Student: How can a nanobody grip a site where greasy strand residues lie beside loops carrying both positive and negative charges? The target is a DUF2147 domain-containing protein from Pseudomonadota.

Target sequence: MRFYCLALLAALPAAAHAAEPITGQWVTKEAKAIVTIAPCGGGLLCGKVTKALKPFTEGNGLDIRNPDPALRTRPIVGLTILSGFKDTGRDWRGRIYNPEEGRDYRSILRRLPDGSLEVKGCWGIFCQTQNWKAVR

Starting nanobody: EVQLVESGGGLVQPGGSLTLSCAASGSISKIYIMAWYRQAPGKKRELVAEIRRDGRTLYMDSVKGRFTISRDNAKNSVYLQMNSLRAEDTAVYYCAAPGPSIFPLGDYHWGQGTLVTVSS

In silico complex, binder last:
Amino acid sequence: MRFYCLALLAALPAAAHAAEPITGQWVTKEAKAIVTIAPCGGGLLCGKVTKALKPFTEGNGLDIRNPDPALRTRPIVGLTILSGFKDTGRDWRGRIYNPEEGRDYRSILRRLPDGSLEVKGCWGIFCQTQNWKAVR
Amino acid sequence: EVQLVESGGGLVQPGGSLTLSCAASGSISKIYIMAWYRQAPGKKRELVAEIRRDGRTLYMDSVKGRFTISRDNAKNSVYLQMNSLRAEDTAVYYCAAPGPSIFPLGDYHWGQGTLVTVSS
């Protein structure tokens, strides 16, 4: 009996591709605050409000619309508004919290060629987009 | 661009009632939250009540059971029914809404305010 050797072509996995870095300090669209994006464990990135540039009059600087009443006295300065961002190779995906609504959304962050941060927030299939400027 | 105009403020005795109205210049059916704030003399502006597009409401503790917020999308209006009024309810009352953006740290749209005075 002759054994036929079938050459199995093993498909090489595609090389992993890292998304452009998004760590650093960013000025929000309305220039109300600086958000600092940094590692927060587990290979994830998080963004905190690290400086107020304008007053937060809507809640006197507090997270007053949080669904949890125990959290409503948290200051906006120091608050994490970008959470759990994972590198997908093309972009970063996680969640964005809007303290003016007390609600979070699915979010996609991407560094643009001009050095700005594209910030996408989505509900279902619909999305809105903002660009945040790097702090210089 | 949404403009908000409050009306219905005035002088009322303790235990009395008022209805505040907020007329919007555009459709409110797309606005996720509509809210009433108040500012007493020498105090910071504070959230009184809000109503979401899905009908959920939130009230500050001191007004629960006395105030009712409602919205009428057909009339582009938001209302605050205030019952059992107390001296500490004396303030300028503001209608407010976020812009159409879901993003944090955006601008709010504010009315010019209507004065409520509760005094015997």
């Amino acid at each position: 009996m002759r054994f036929y050797c079938l050459a199995l072509l093993a498909a090489l996995p595609a090389a992993a591709h890292a998304a452009e870095p998004i760590t650093g300090q960013w000025v929000t669209k309305e220039a109300k605050a600086i958000v600092t994006i940094a590692p927060c464990g587990g290979g994830l990135l998080c963004g905190k409000v690290t400086k107020a540039l304008k007053p937060f009059t809507e809640g006197n600087g507090l997270d007053i619309r949080n669904p949890d009443p125990a959290l409503r006295t948290r200051p906006i300065v120091g608050l994490t508004i970008l959470s759990g961002f994972k590198d997908t190779g093309r972009d970063w995906r996680g969640r964005i919290y809007n303290p003016e609504e007390g609600r979070d959304y699915r979010s996609i962050l991407r560094r643009l060629p001009d050095g700005s941060l594209e910030v996408k927030g989505c509900w279902g299939i619909f999305c809105q987009t903002q660009n945040w400027k790097a702090v210089r | 661009e949404v403009q908000l105009v409050e009306s219905g403020g005035g002088l009322v005795q303790p235990g009395g009632s008022l209805t505040l109205s907020c007329a919007a210049s555009g459709s409110i059916s797309k606005i996720y939250i509509m809210a009433w704030y108040r500012q007493a003399p020498g105090k910071k502006r504070e959230l009184v009540a809000e109503i979401r597009r899905d009908g959920r409401t939130l009230y500050m503790d001191s007004v629960k059971g006395r105030f009712t917020i409602s919205r009428d999308n057909a009339k582009n209006s938001v209302y605050l029914q205030m019952n059992s009024l107390r001296a500490e309810d004396t303030a300028v009352y503001y209608c407010a809404a976020p812009g159409p953006s879901i993003f944090p740290l955006g601008d709010y749209h504010w009315g010019q305010g209507t004065l409520v005075t509760v005094s015997s």

Tutor: It has to cover the nonpolar surface while leaving charged groups with partners or water. Every structure and effect here is predicted, and none comes from measurement. Numbering runs sequentially along each chain, without an antibody scheme, and mutations always belong to the binder.

Student: In the first trial, what is the expected effect of Glu50Gln, Asp107Ile and Tyr108Ala on binding?

Tutor: They are expected to diminish it greatly. Originally, binder Glu50 forms a salt bridge with target Arg65, while binder Tyr108 hydrogen-bonds to that arginine and lies against target Glu58 and Glu100. The variant cannot be placed reliably, but losing both arginine partners may outweigh relieving the repulsion between binder Asp107 and target Glu30.

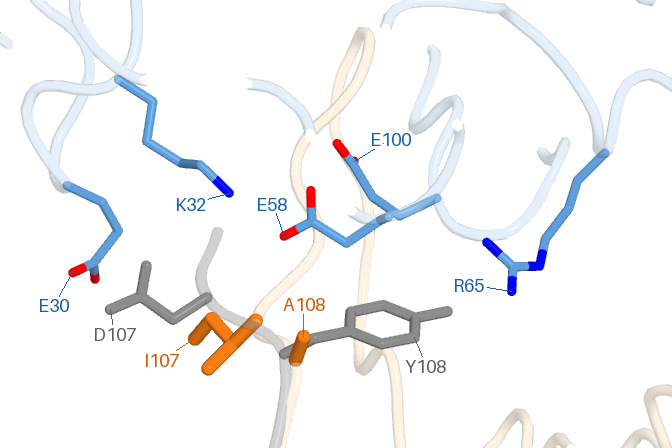
Asp107Ile and Tyr108Ala overlaid on the earlier pose, with old side chains gray, new ones orange, and target residues, including Glu30, Glu58 and Arg65, blue. Here and below, any dashes link polar atoms that lie close in one sampled model; the discussion ignores those that don't recur across predictions.

Student: Will Tyr32Asn and Phe103Met let the starting binder engage more strongly?

Tutor: No, less strongly, by prediction. In CDR1, Asn32 only grazes target Glu101, where tyrosine rested. In CDR3, Met103 keeps target Ile96 and Val119 but gives up the ring's contacts with Lys120 and Gly121. Either loss could matter.

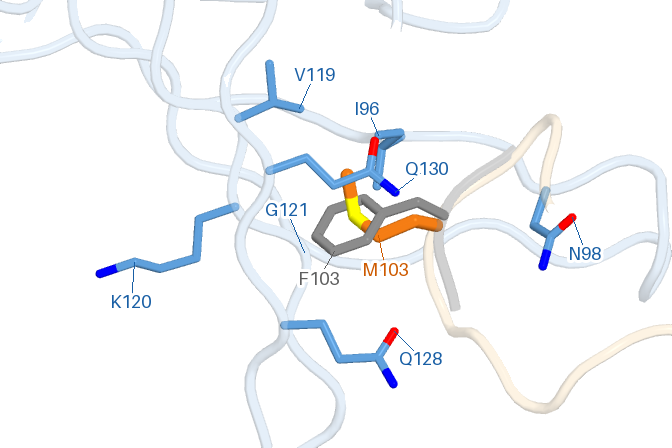
Phe103Met beside target Ile96, Val119, Lys120 and Gly121.

Student: Could Ser101Gln, Phe103Met and Pro104Thr give a tighter hold?

Tutor: No, a far looser predicted hold, with no dependable pose. Binder Pro104 normally sits against target Ile81 and Ile96. Threonine is more polar and constrains the backbone less, which may suit that patch poorly, though its effect isn't isolated.

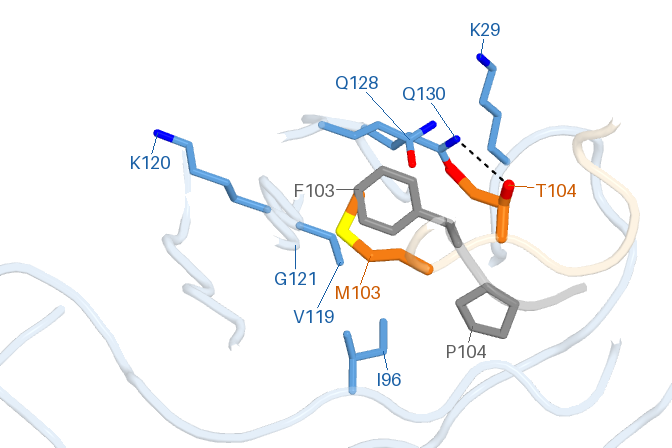
Phe103Met and Pro104Thr near target Ile96, Val119 and Gln130.

Student: Are Ser101Asn, Ile102Phe and Tyr108Glu likely to harm binding?

Tutor: Yes, they are predicted to be very harmful, and the new geometry is uncertain. Binder Ile102 fits among target Tyr105, Gly121, Trp123 and Gln128, where a ring may be awkward. Binder Glu108 could also bring negative charge toward target Glu58 and Glu100.

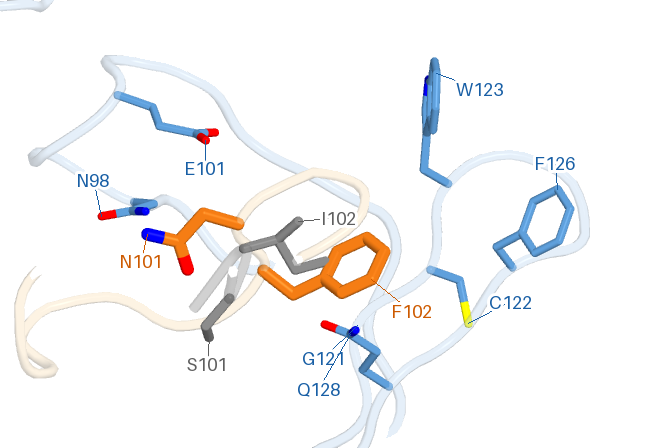
Ile102Phe and Ser101Asn with target Asn98, Gly121, Trp123 and Gln128.

Student: Briefly, what should Pro100Gly, Ser101Asp and Leu105Phe do?

Tutor: They are expected to diminish binding, so the starting design remains the current lead. Its Pro100 backbone hydrogen-bonds to target Gln128, and its Leu105 touches target Phe56. Glycine might slacken the loop, but without a trustworthy pose the cause stays open.

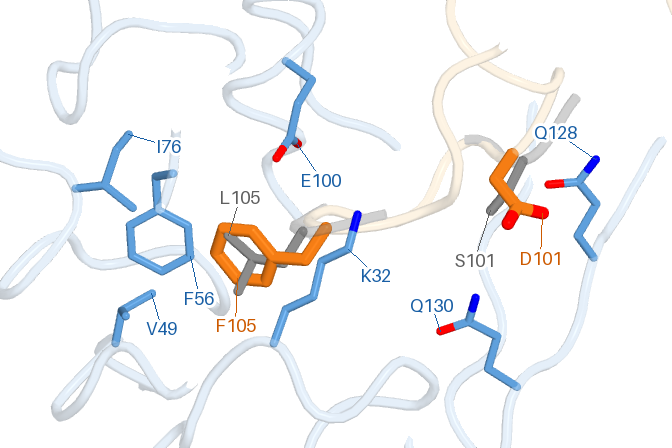
Leu105Phe and Ser101Asp with target Lys32, Phe56 and Gln128.

Student: Will Pro98Lys with Phe103Met make the binder engage more strongly?

Tutor: Yes, more strongly in the prediction, and both enter the current lead. Binder Pro98 has no consistent contact, whereas Lys98 reaches target Glu100, bringing positive charge to an acidic loop. Met103 lies against target Ile96 and Val119 and adds a backbone hydrogen bond to Gln128. Since methionine also appears in losing variants, lysine may be the helpful change, although neither is tested alone.

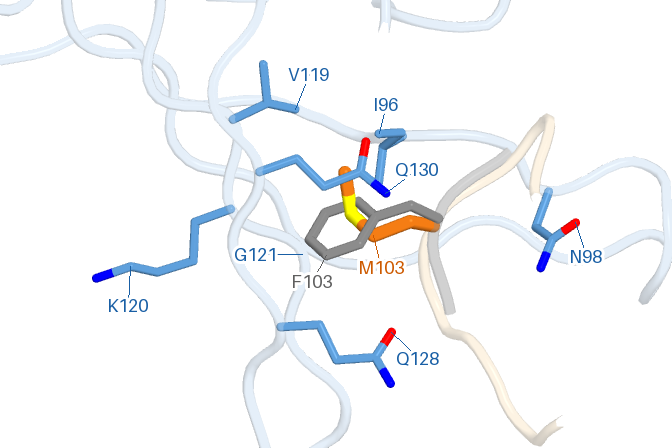
Phe103Met among target Ile96, Val119, Gln128 and Gln130.

Student: Could Asp107Tyr and Tyr108Asn tighten that design's hold?

Tutor: No, the computed hold is much looser. In the current lead, Asp107 forms salt bridges with target Lys32 and Lys54; tyrosine trades them for contact with Glu30. Binder Asn108 hydrogen-bonds to target Glu58 but lacks the old ring's packing and its bond to Glu100. The aspartate may thus be useful despite its acidic neighbor.

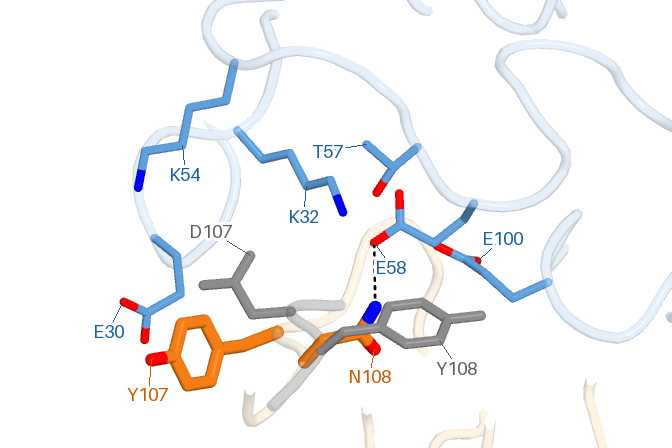
Asp107Tyr and Tyr108Asn near target Glu30, Lys32, Lys54 and Glu58.

Student: Would Ser101Asp, Ile102His and Pro104Leu be harmful?

Tutor: Yes, severely so, as modelled. The loop sits differently: His102 meets target Glu30, abandoning isoleucine's place by target Trp123 and its backbone bonds to Asn98 and Gln128. Binder Leu104 still touches target Ile96, but binder Met103 loses target Ile96 and Val119. The nonpolar anchor appears dislodged.

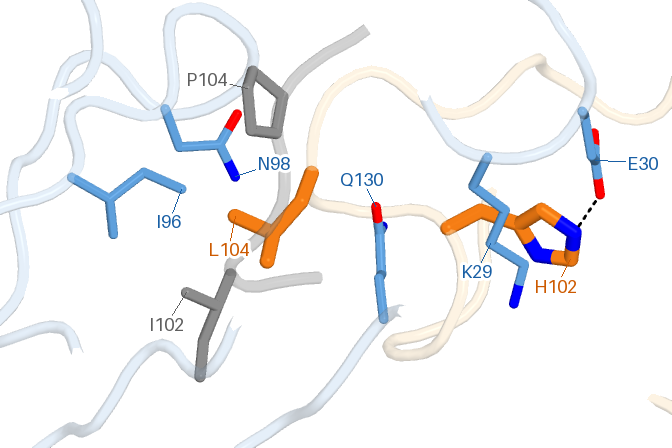
Ile102His and Pro104Leu near target Glu30, Ile96 and Gln130, with the old binder overlaid on the new pose.

Student: What effect is expected from Leu105Thr and Gly106Met?

Tutor: Binding is expected to fall sharply. Thr105 loses leucine's contact with target Phe56. Met106 reaches target Glu58 and Glu100, but target Lys32 loses both its bond to the glycine backbone and its salt bridge with binder Asp107. The new contacts apparently cannot compensate.

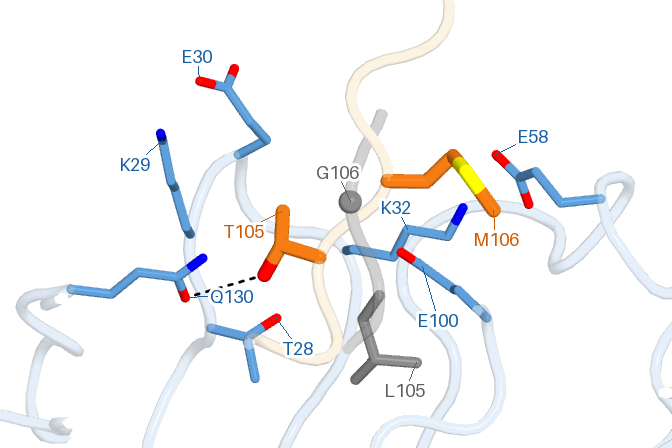
Leu105Thr and Gly106Met with target Lys32, Glu58 and Glu100.

Student: Will Leu58Asn and Asp107Ser strengthen engagement?

Tutor: No, predicted engagement is weaker. In CDR2, Leu58 rests on target Ile64 and Arg65, which the polar asparagine hardly reaches. Binder Ser107 hydrogen-bonds to target Glu30, removing a repulsion but sacrificing the salt bridges to Lys32 and Lys54.

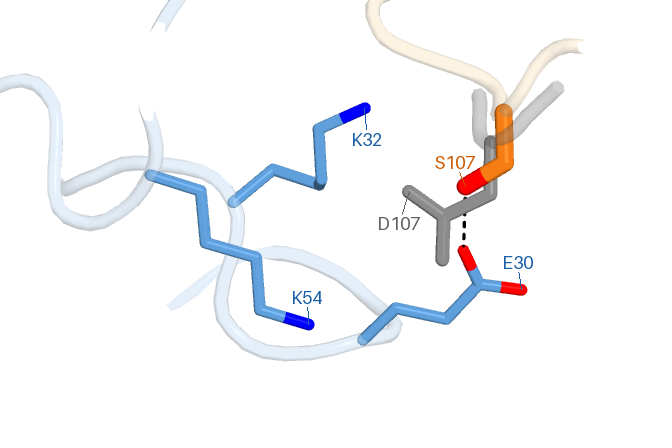
Asp107Ser beside target Glu30, Lys32 and Lys54.

Student: Could Arg52His, Lys98His and Ser101Thr give a firmer grip?

Tutor: No, the modelled grip is looser. His52 loses arginine's salt bridge to target Glu101 and its bond to the Glu100 backbone, although binder His98 still touches Glu100. Thr101 loses serine's bond to target Gln128. Histidine, shorter and mostly neutral, probably serves this acidic loop less well.

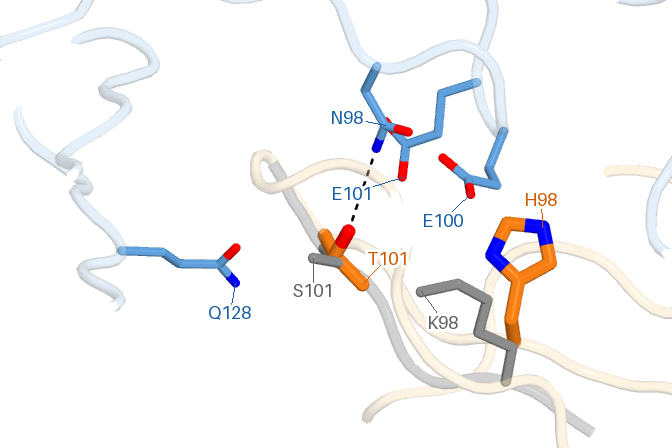
Ser101Thr and Lys98His near target Asn98, Glu100, Glu101 and Gln128.

Student: Are Pro104Ala and Gly106Ser likely to hurt?

Tutor: Yes, the predicted harm is large, and no reliable pose emerges. Binder Pro104 contacts target Ile96 and Asn98, while the Gly106 backbone bonds to target Lys32. Proline restricts a backbone and glycine permits unusual turns, so these small substitutions might disturb the loop's shape.

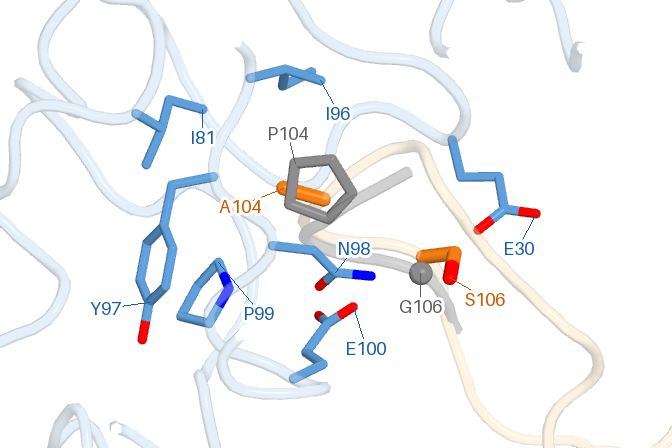
Pro104Ala and Gly106Ser with target Ile96, Asn98 and Glu100.

Student: What should I expect from Ile102Met and Pro104Ile?

Tutor: Expect greatly diminished binding. The original residues cover target Trp123 and Ile96, respectively, and their replacements cannot be positioned with confidence. Both remain nonpolar, suggesting that shape matters here as well as greasiness.

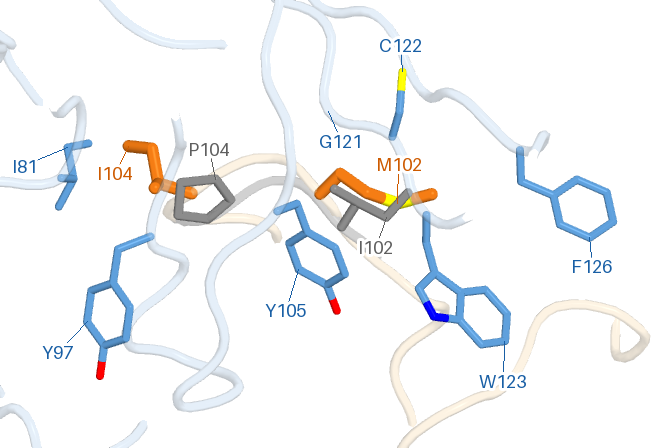
Ile102Met and Pro104Ile near target Ile81, Tyr105 and Trp123.

Student: Will Pro100Arg and Leu105Phe let it engage more strongly?

Tutor: Yes, stronger engagement is predicted, and both join the current lead. Where leucine touches only target Phe56, Phe105 also reaches Thr28, Lys32 and Ile81, plausibly filling the space better. Binder Lys98 gains a salt bridge to target Glu101, though binder Gly106 and Asp107 lose their bonds to target Lys32. Arg100 sits near target Arg103, a like charge with no obvious benefit. Phe105 also appears in an earlier losing combination, so context seems to matter.

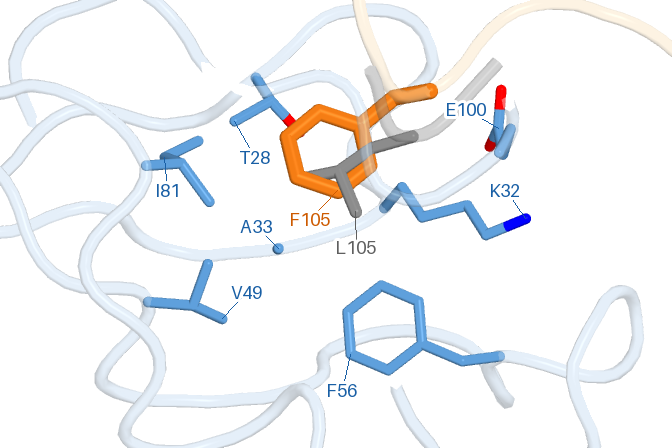
Leu105Phe among target Thr28, Lys32, Phe56 and Ile81.

Student: Could Ser101Asn and Phe105Tyr tighten the hold?

Tutor: No, it is predicted to loosen considerably. Asn101 preserves the backbone bonds to target Asn98 and Glu101, while binder Tyr105 loses target Ile81. A hydroxyl may be unwelcome in that nonpolar spot, but such modest contact changes don't fully explain the drop.

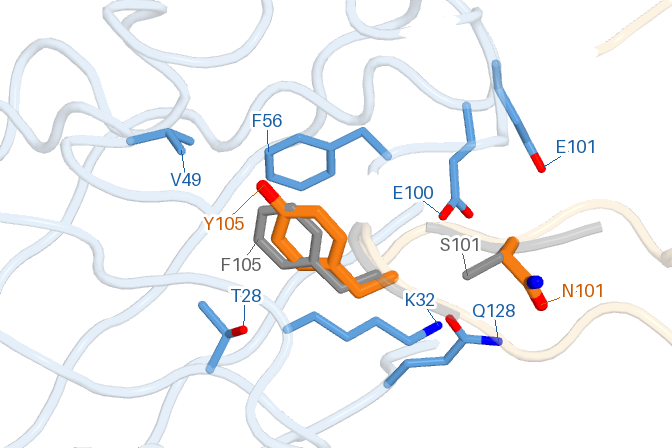
Phe105Tyr and Ser101Asn with target Thr28, Lys32, Phe56 and Glu101.

Student: Are Lys30Ser, Tyr32Asp and Tyr108Trp likely to be harmful?

Tutor: No, they are predicted to be beneficial, and the current lead takes all three. Trp108 keeps an aromatic face against target Glu58 and adds a hydrogen bond to Glu100, a plausible gain. Binder Arg52 also regains its bond to that residue's backbone. Ser30 makes no lasting contact, and Asp32 puts a like charge near target Glu101, so their contacts explain no benefit.

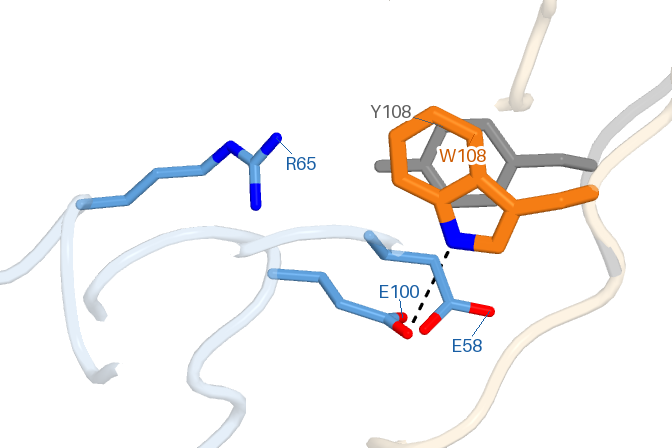
Tyr108Trp beside target Glu58, Arg65 and Glu100.

Student: What is the expected effect of Lys98Pro, Met103Phe and Trp108Arg?

Tutor: A large expected loss of binding. Pro98 gives up lysine's contacts with target Glu100 and Glu101. Arg108 forms a salt bridge with target Glu58 but approaches the positive Arg65. Phe103 spreads over more of the target strand around Lys120, apparently without offsetting those costs.

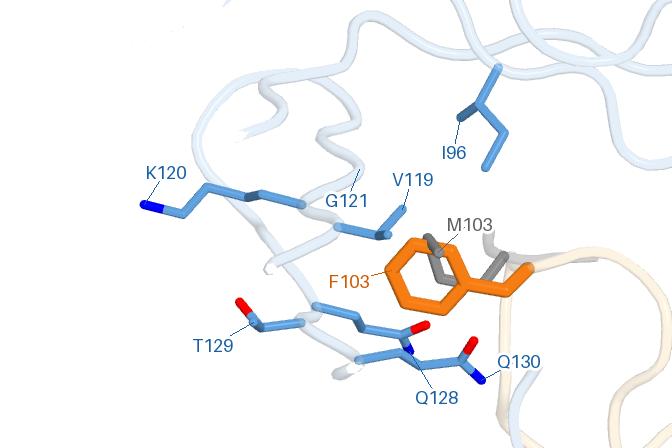
Met103Phe against target Ile96, Val119, Lys120 and Thr129.

Student: Will Arg52Tyr and Ser101Gly produce stronger engagement?

Tutor: No, it is computed to be far weaker. Tyr52 merely brushes the target, losing arginine's bonds to Glu100 and Glu101. Gly101 retains a backbone bond to target Asn98 but loses serine's side-chain bond there and its backbone bond to target Glu101. Both changes thin the polar network on that loop.

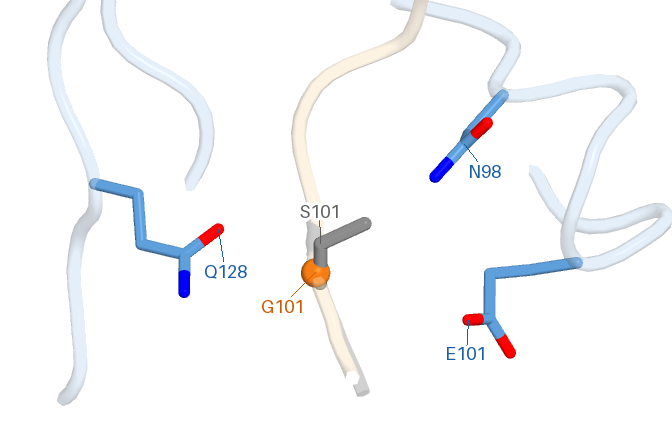
Ser101Gly near target Asn98, Glu101 and Gln128.

Student: Which design is best overall?

Tutor: The one carrying Lys30Ser, Tyr32Asp, Pro98Lys, Pro100Arg, Phe103Met, Leu105Phe and Tyr108Trp. It is predicted to bind far better than the start, with a confidently modelled interface.

Final sequence: EVQLVESGGGLVQPGGSLTLSCAASGSISSIDIMAWYRQAPGKKRELVAEIRRDGRTLYMDSVKGRFTISRDNAKNSVYLQMNSLRAEDTAVYYCAAKGRSIMPFGDWHWGQGTLVTVSS

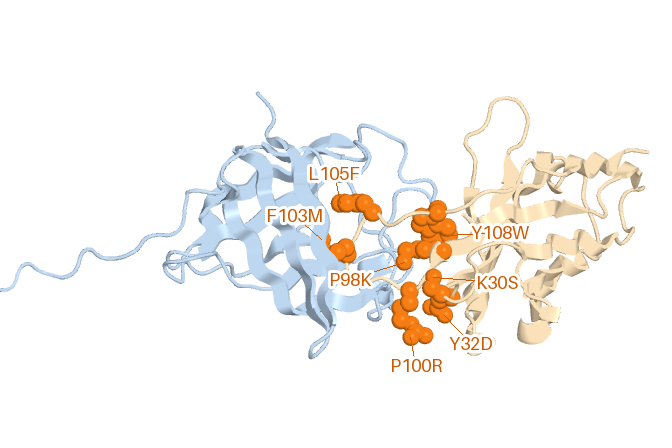
The whole final complex, with the target pale blue, the binder pale orange, and side chains that differ from the start as orange spheres.

Student: So what does this target want from a binder?

Tutor: The predictions favor a closely fitted nonpolar CDR3: Ile102 against target Tyr105 and Trp123, Met103 against target Ile96 and Val119, Pro104 against target Ile96, and Phe105 against target Phe56 and Ile81. Backbone hydrogen bonds to target Asn98 and Gln128 secure this stretch, flanked by the binder's small Ser101 and Gly106.

Around it, they favor complementary charges: binder Arg52 and Lys98 for target Glu100 and Glu101, binder Glu50 for target Arg65, and binder Asp107 for nearby target lysines, Lys29 in the final model. Binder position 108 suits an aromatic hydrogen-bond donor, and Leu58 offers a nonpolar partner for target Ile64.

They disfavor reshaping binder Ile102 or Pro104, making position 105 polar, enlarging Gly106, dropping the ring at 108, or removing salt-bridge partners. Because every trial combines mutations, each of these preferences remains an inference.